The starting design, an antibody Fv, sat against a WD40 repeat domain-containing protein from Cyanophyceae mainly through its light chain (LC), with support from the heavy chain (HC).

Target: MPCITPDGKFAVSGSYKTLKLWDLVTGKELTAFIGEAKMLSCAIAPDGVTVVAGDGSGRVHFLRLEGLRG

Starting design: VH: EVQLVESGGGLVKPGGSLKLSCAASGFTFSKYWMSWVRQSPEKRLEWVATIRYSSDNTYYPDSVKGRFTISRDNAKNTLYLQMSSLRSDDTAIYYCTRQDFNGDDLTYWGQGTILTVSS VL: DIVVTQSPKFMSTSAGDRVSITCKARQDDDYDYNWYQQKPGQSPKLLIYRADDRHTGVPDRFTGSGSGTDFTLTISSVQSEDVADYFCQQQDLIKTTFGAGTKLELK

Modelled complex:
């Protein structure tokens, strides 16, 4: 299930072993974080730049959406 | 139950235009991204268009970009595909699909509507 | 460009046999891989999503596996109702590509 930034311009999606960052205006993948297990859930923190993601091994990942135009 | 019913297919000459419709029921239409996928006479499946929650957010492969426009009317629970500058290789069965985000998979497909582009 | 190669194109087997269909990517871009069944005159039906998760109501004899660039759909004991075309799908959030398909028949 993708999580979408409050401004609707970006999405983070989980795939087999990655979280992918998408530019929803262009439909292009911007970058990816490669993990060790299936990415099952994600959420964007209230600050709008921190992503929290859970994987199939029970790990929780904290990622920052650095470099987005603000 | 989720139902997707396509209509509007037919025989069109090259260079022509046609608009397909998909009537949706059994779910909250406005809360789902929707797609069109086509299947050629050789049975090749090809993604054609995706629309987010409103008609302002659309995506296309290069094969149809500039010629096809996906749109939706959330008040009528209807998805559309406007096709123009049609070519013989657009001949296909066109399926309306709903994206289920449990894996970005296409769980629900309509029965399809047939477009034939021929001289 | 997303490119995926599905093999075999055609398979003739006996009821009760174990069969496997493969889907190969040109490179490991870590896409999701799904499998669909299409019986004659019907639209495709989802069988497997995210490589190995079985969709609700799909019999246990259908198993998805694989990682990286090589993905497999296995039918552990083919039944007569499994005669169909099978398609793999390489999918991102927005873009997707389908394999060319495999026709499964019984002898």
């Amino acid at each position: 299930m993708p999580c979408i930034t409050p401004d609707g311009k970006f999405a983070v999606s989980g795939s087999y072993k990655t979280l992918k960052l998408w530019d929803l205006v262009t439909g292009k993948e911007l970058t990816a974080f490669i993990g060790e297990a299936k990415m099952l859930s994600c959420a964007i923190a209230p600050d709008g730049v921190t992503v929290v993601a859970g994987d199939g091994s029970g790990r929780v990942h904290f990622l920052r959406l650095e470099g987005l135009r603000g | 139950e989720v139902q997707l019913v396509e209509s509007g297919g037919g025989l069109v000459k090259p260079g022509g235009s046609l608009k397909l419709s998909c009537a949706a029921s059994g779910f909250t239409f406005s809360k789902y991204w929707m797609s069109w996928v086509r299947q050629s006479p050789e049975k090749r499946l090809e993604w054609v268009a995706t629309i987010r929650y409103s008609s302002d957010n659309t995506y296309y492969p290069d094969s149809v970009k500039g010629r096809f426009t996906i749109s939706r009317d959330n008040a009528k629970n209807t998805l559309y595909l406007q096709m123009s500058s049609l070519r013989s290789d657009d001949t296909a069965i066109y399926y309306c699909t709903r994206q289920d985000f449990n894996g970005d998979d296409l769980t629900y497909w309509g029965q399809g509507t047939i477009l034939t582009v021929s001289s | 460009d997303i490119v995926v190669t599905q093999s075999p194109k055609f398979m003739s087997t006996s009821a009760g046999d174990r069969v496997s269909i493969t889907c190969k990517a040109r490179q490991d871009d870590d896409y999701d891989y799904n499998w669909y069944q299409q019986k004659p005159g019907q639209s495709p039906k989802l069988l497997i999503y995210r490589a190995d998760d079985r969709h609700t109501g799909v019999p246990d004899r259908f198993t998805g596996s694989g990682s990286g660039t090589d993905f497999t759909l296995t039918i552990s004991s083919v039944q007569s109702e499994d005669v169909a075309d099978y398609f793999c799908q390489q999918q991102d959030l927005i873009k997707t590509t389908f394999g060319a398909g495999t026709k499964l028949e019984l002898k």

All structures and effects on binding were computational calls, not measurements. Numbering runs sequentially along each chain, and residues without an HC or LC label are the target's.

LC Asp92 formed a salt bridge with target Lys20, while LC Asp52 and LC Asp53 paired with Lys38. The first LC loop hydrogen-bonded along the stretch from Ser15 to Lys20, and LC Leu93 lay against Pro2, Ser13 and Trp22. HC Arg52 and HC Tyr59 met Leu24, and HC Phe101 made a backbone hydrogen bond with Met1.

The first mutant combined HC R52V/N57P with LC D92N. HC Arg52 had also bonded to the Gly8 backbone, HC Asn57 had no regular partner, and LC Asp92 lay beside Trp22 and Glu29. This variant kept its predicted affinity, and the start remained the parent sequence. The Gly8 bond and Lys20 bridge disappeared, perhaps offset by HC Pro57 reaching Leu24 and by less repulsion from Glu29.

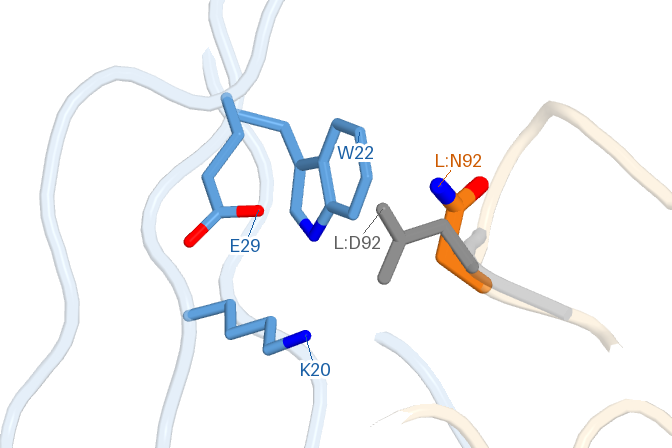
LC D92N, with the old side chain gray, the new one orange, and target Lys20, Trp22 and Glu29 blue. Here and below, any dashes link polar atoms that lie close in one sampled model; the description keeps to bonds found in a majority of the models.

HC R52K/D104T with LC R50V/D92V revisited two of those positions and replaced HC Asp104, which grazed Pro2 and Gly14, and LC Arg50, whose backbone bonded to Lys38. Modelled binding was weaker than in the parent sequence. No reliable pose emerged, so contacts could not explain the loss.

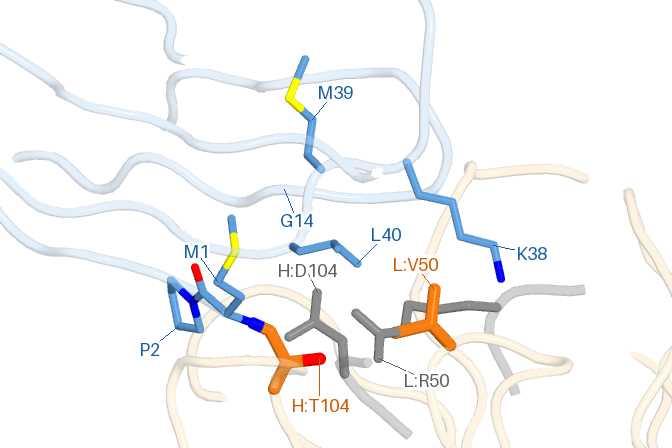
LC R50V and HC D104T with target Pro2, Gly14 and Lys38.

Next came HC L106P with LC D29V/D92N, again altering the Lys20 bridge. HC Leu106 had no lasting contact, and LC Asp29 held Lys20 through its backbone. The predicted hold was neither tighter nor looser, and the parent sequence stood. LC Val29 kept the backbone bond, suggesting that the acid there was dispensable.

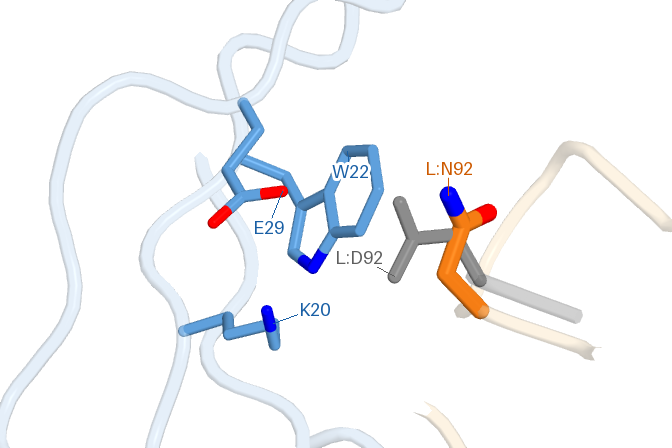
LC D92N beside target Lys20, Trp22 and Glu29.

In HC N57S with LC D30E/Y31D/A51N, only LC Asp30 had been well engaged, bonding to Ser15, Thr18 and Lys20; LC Tyr31 merely brushed Lys20. This mutant was predicted to outbind the parent sequence and replaced it. LC Asp31 formed a salt bridge with Lys20 despite nearby Glu29, the longer LC Glu30 reached Ile34, and LC Asn51 rested on Tyr16. The new charge pair plausibly helped, though no substitution was isolated.

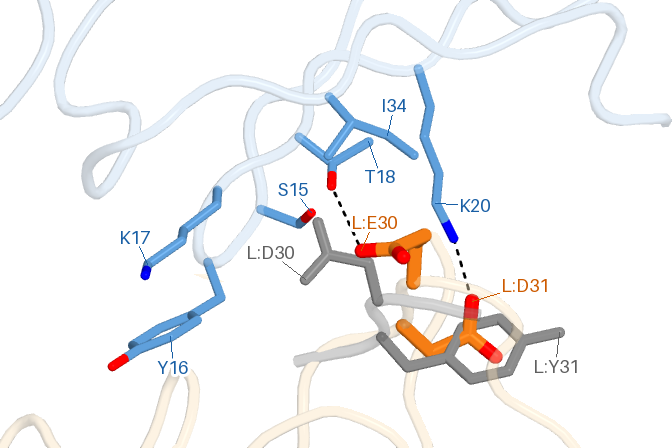
LC D30E/Y31D with target Ser15, Thr18, Lys20 and Ile34.

HC D104R with LC D53A removed one acid that skimmed Ser13 and another that bridged to Lys38. The variant lost a great deal of predicted affinity and could not be placed with confidence. Removing two acids while adding a bulky cation may have suited this lysine-bearing surface poorly.

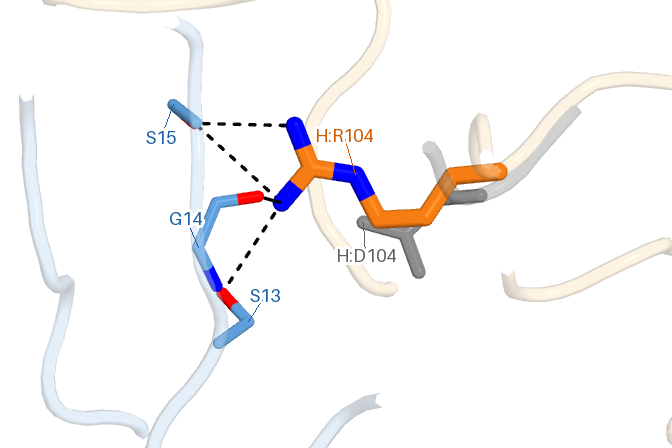
HC D104R near target Ser13, Gly14 and Ser15.

HC S54N/L106M with LC E30D/N51A changed two noncontacting HC residues and reverted the LC residues touching Ile34 and Tyr16. The computed association was weaker than the parent sequence's. LC Ala51 still met Tyr16, but LC Asp30 traded Ser15, Lys20 and Ile34 for Lys17, possibly a poorer seating of the loop.

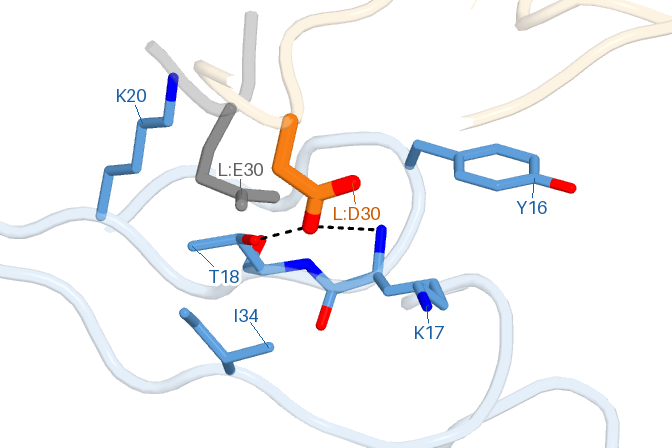
LC E30D with target Lys17, Thr18, Lys20 and Ile34.

HC R52V/S57N with LC E30D/N51D altered the same LC positions, along with the arginine at Gly8 and the unengaged HC Ser57. The expected grip was about the same, so nothing was carried forward. Here LC Asp30 kept its backbone bonds to Ser15 and Lys20, and HC Asn57 engaged Leu24, perhaps covering for the arginine. Aspartate alone therefore seemed unlikely to explain the preceding loss.

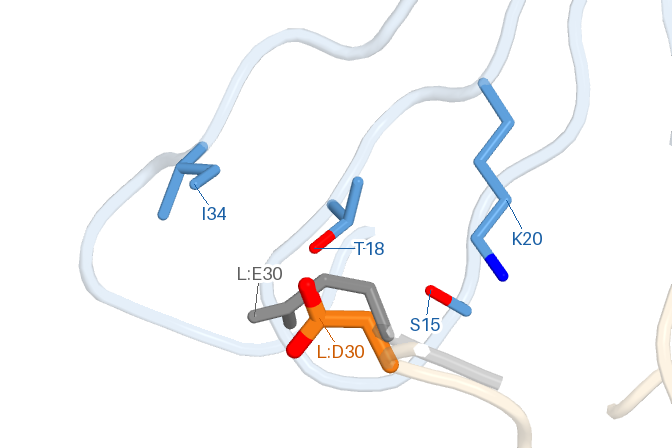
LC E30D with target Ser15, Thr18, Lys20 and Ile34.

LC D92N/K95R neutralized the acid between Lys20 and Glu29 and exchanged a lysine that had no stable contact. This binder outperformed the parent sequence in the prediction, and both substitutions were kept. LC Asn92 stayed on Trp22, joined by LC Ile94, while LC Arg95 found no partner. LC D92N had appeared in two neutral mutants; with LC Asp31 now serving Lys20, shedding a charge near Glu29 may have come more cheaply. A contribution from LC K95R could not be excluded.

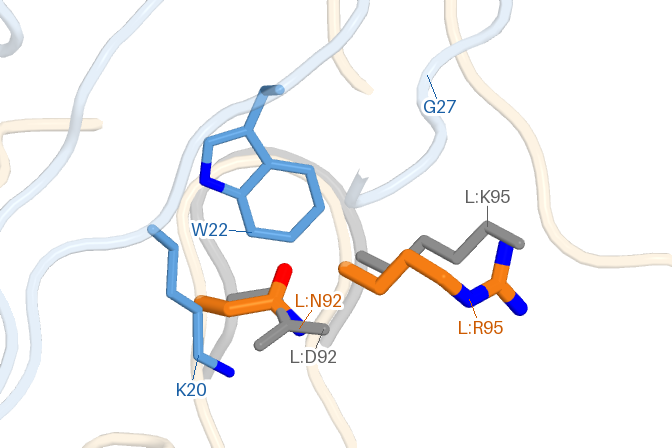
LC D92N/K95R with target Lys20, Trp22 and Gly27.

LC E30S/N51W/I94W shortened the residue on Thr18 and Ile34 and enlarged those on Tyr16 and on Trp22 and Gly27. Predicted affinity fell sharply. Without a trustworthy pose, crowding by the two tryptophans was only a guess.

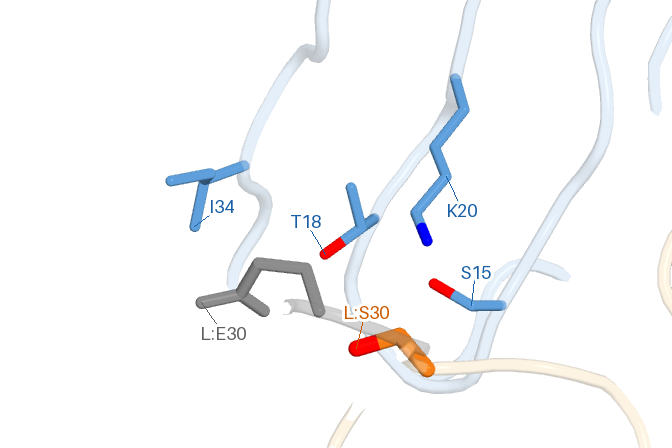
LC E30S with target Ser15, Thr18, Lys20 and Ile34.

HC Y59D with LC E30W replaced that same glutamate and the tyrosine that touched Gly27 and bonded to the Leu24 backbone. Binding was modelled as weaker than in the parent sequence. LC Trp30 still covered Thr18 and Ile34, with fewer hydrogen bonds, but HC Asp59 disengaged and HC Arg52 lost Gly8. Stripping the aromatic ring from Leu24 was a likely cost.

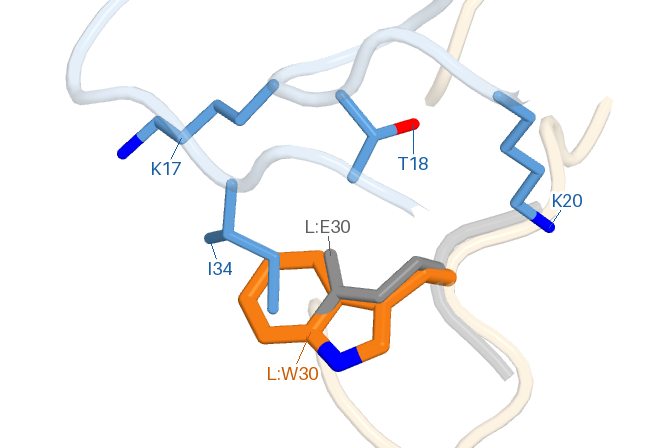
LC E30W with target Thr18, Lys20 and Ile34.

HC R52I with LC D31Y/I94L changed residues contacting Gly8, Lys20 and Trp22, respectively. The computed hold was looser. LC Leu94 added Leu24, but HC Ile52 hardly reached the target, LC Tyr31 gave up the salt bridge, and LC Glu30 lost bonds to Ser15 and Thr18. Since losing HC Arg52 had been tolerated before, the missing acid was the stronger suspect.

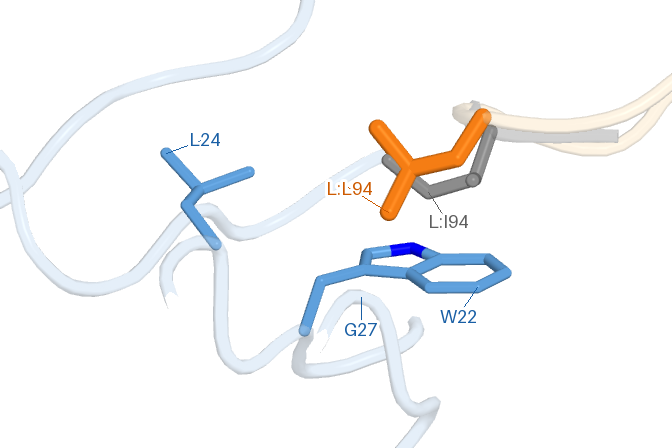
LC I94L with target Trp22, Leu24 and Gly27.

HC Y53I/Q99R with LC E30N replaced a tyrosine grazing Met1 and Ile4, a noncontacting glutamine, and the glutamate bonded to Ser15, Thr18 and Lys20. The mutant was predicted to outbind the parent sequence and took its place. LC Asn30 kept the Thr18 and Ile34 packing and the backbone bond to Lys20, while neither new HC residue held the target. LC Asp31 no longer sat close to Glu29, which may have helped, but the contacts offered no clear explanation.

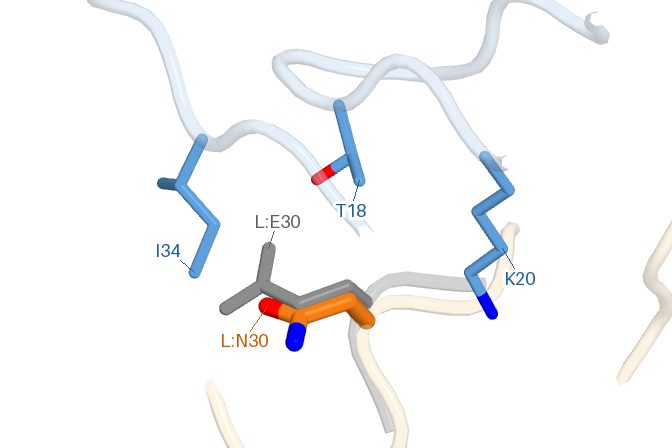
LC E30N with target Thr18, Lys20 and Ile34.

HC R52V/N102I with LC N30E replaced the Gly8 partner and an asparagine barely reaching Met1, and restored glutamate over Thr18. The variant lost much of its predicted affinity. HC Val52 made no lasting contact, yet HC Ile102 gained Leu40 and LC Glu30 recovered its hydrogen bonds. The valine and glutamate had each been tolerated earlier, so HC N102I or the combination may have been responsible.

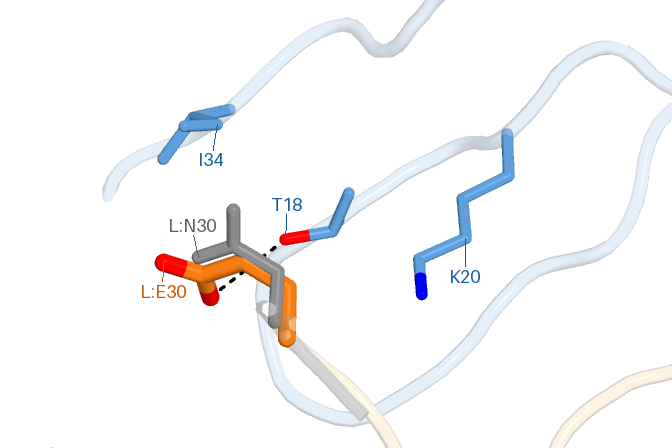
LC N30E with target Thr18, Lys20 and Ile34.

HC Y59R with LC D29I/D32W/L93V altered partners of Leu24, Lys20 and Trp22, plus LC Asp32, which touched Ser15 and bonded to the Tyr16 backbone. Modelled binding was far weaker than in the parent sequence. The pose shifted, with LC Trp32 spreading from Gly14 to Tyr16 and onto Lys38, LC Val93 retaining only Trp22, and HC Arg59 losing the tyrosine's packing. LC Arg50 lost its bonds to the Ser15 and Met39 backbones, possibly displaced by the indole.

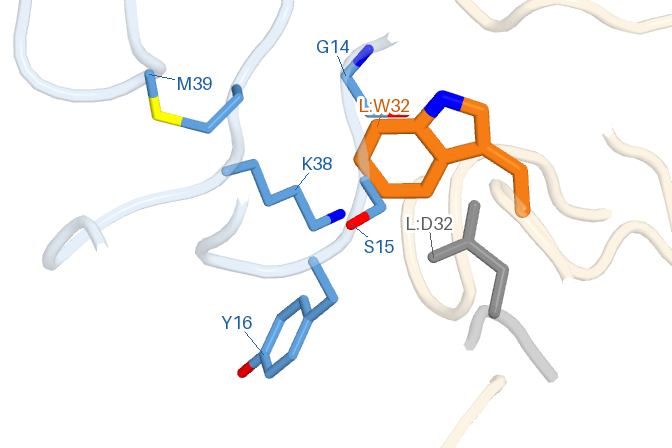
LC D32W with target Gly14, Ser15, Tyr16 and Lys38.

HC F101D with LC D32F/N51F/L93M changed the residue bonded to Met1, two partners of Tyr16, and the leucine on Trp22. The predicted hold was much looser. HC Asp101 kept the backbone bond and LC Met93 added Ala11 and Leu24, but LC Phe32 lost the Tyr16 hydrogen bond, and LC Arg50 again let go of Ser15 and Met39. Both aromatic replacements of LC Asp32 thus seemed to trade a polar network for packing, although neither was tested alone.

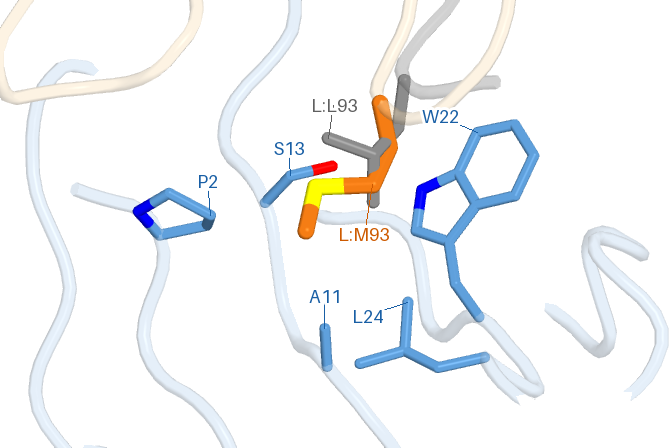
LC L93M with target Pro2, Ala11, Ser13, Trp22 and Leu24.

The best design carried HC Y53I/N57S/Q99R and LC D30N/Y31D/A51N/D92N/K95R. It was predicted to bind far better than the start, with moderate confidence in the modelled interface.

Final design: VH: EVQLVESGGGLVKPGGSLKLSCAASGFTFSKYWMSWVRQSPEKRLEWVATIRISSDSTYYPDSVKGRFTISRDNAKNTLYLQMSSLRSDDTAIYYCTRRDFNGDDLTYWGQGTILTVSS VL: DIVVTQSPKFMSTSAGDRVSITCKARQDDNDDYNWYQQKPGQSPKLLIYRNDDRHTGVPDRFTGSGSGTDFTLTISSVQSEDVADYFCQQQNLIRTTFGAGTKLELK

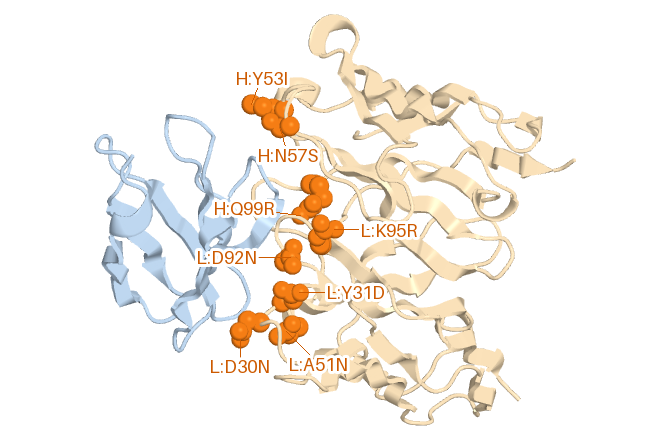
The final complex, with the target pale blue, the binder pale orange, and side chains differing from the start as orange spheres.

Overall, the predictions favored acids placed at the target's lysines: LC Asp31 at Lys20, and LC Asp52 and LC Asp53 at Lys38. With those present, neutral amides suited LC positions 30 and 92. They also favored small, polar LC Asp32 and LC Asn51 at Tyr16, LC Arg50 bonding to the target backbone, aliphatic LC Leu93 and LC Ile94 around Trp22, and aromatic HC Tyr59 over Leu24. HC Arg52 was sometimes replaceable. The combinations to avoid removed the retained salt bridges or put bulky aromatics at LC positions 32, 51 or 94, and extra packing did not rescue mutants that disturbed the polar network.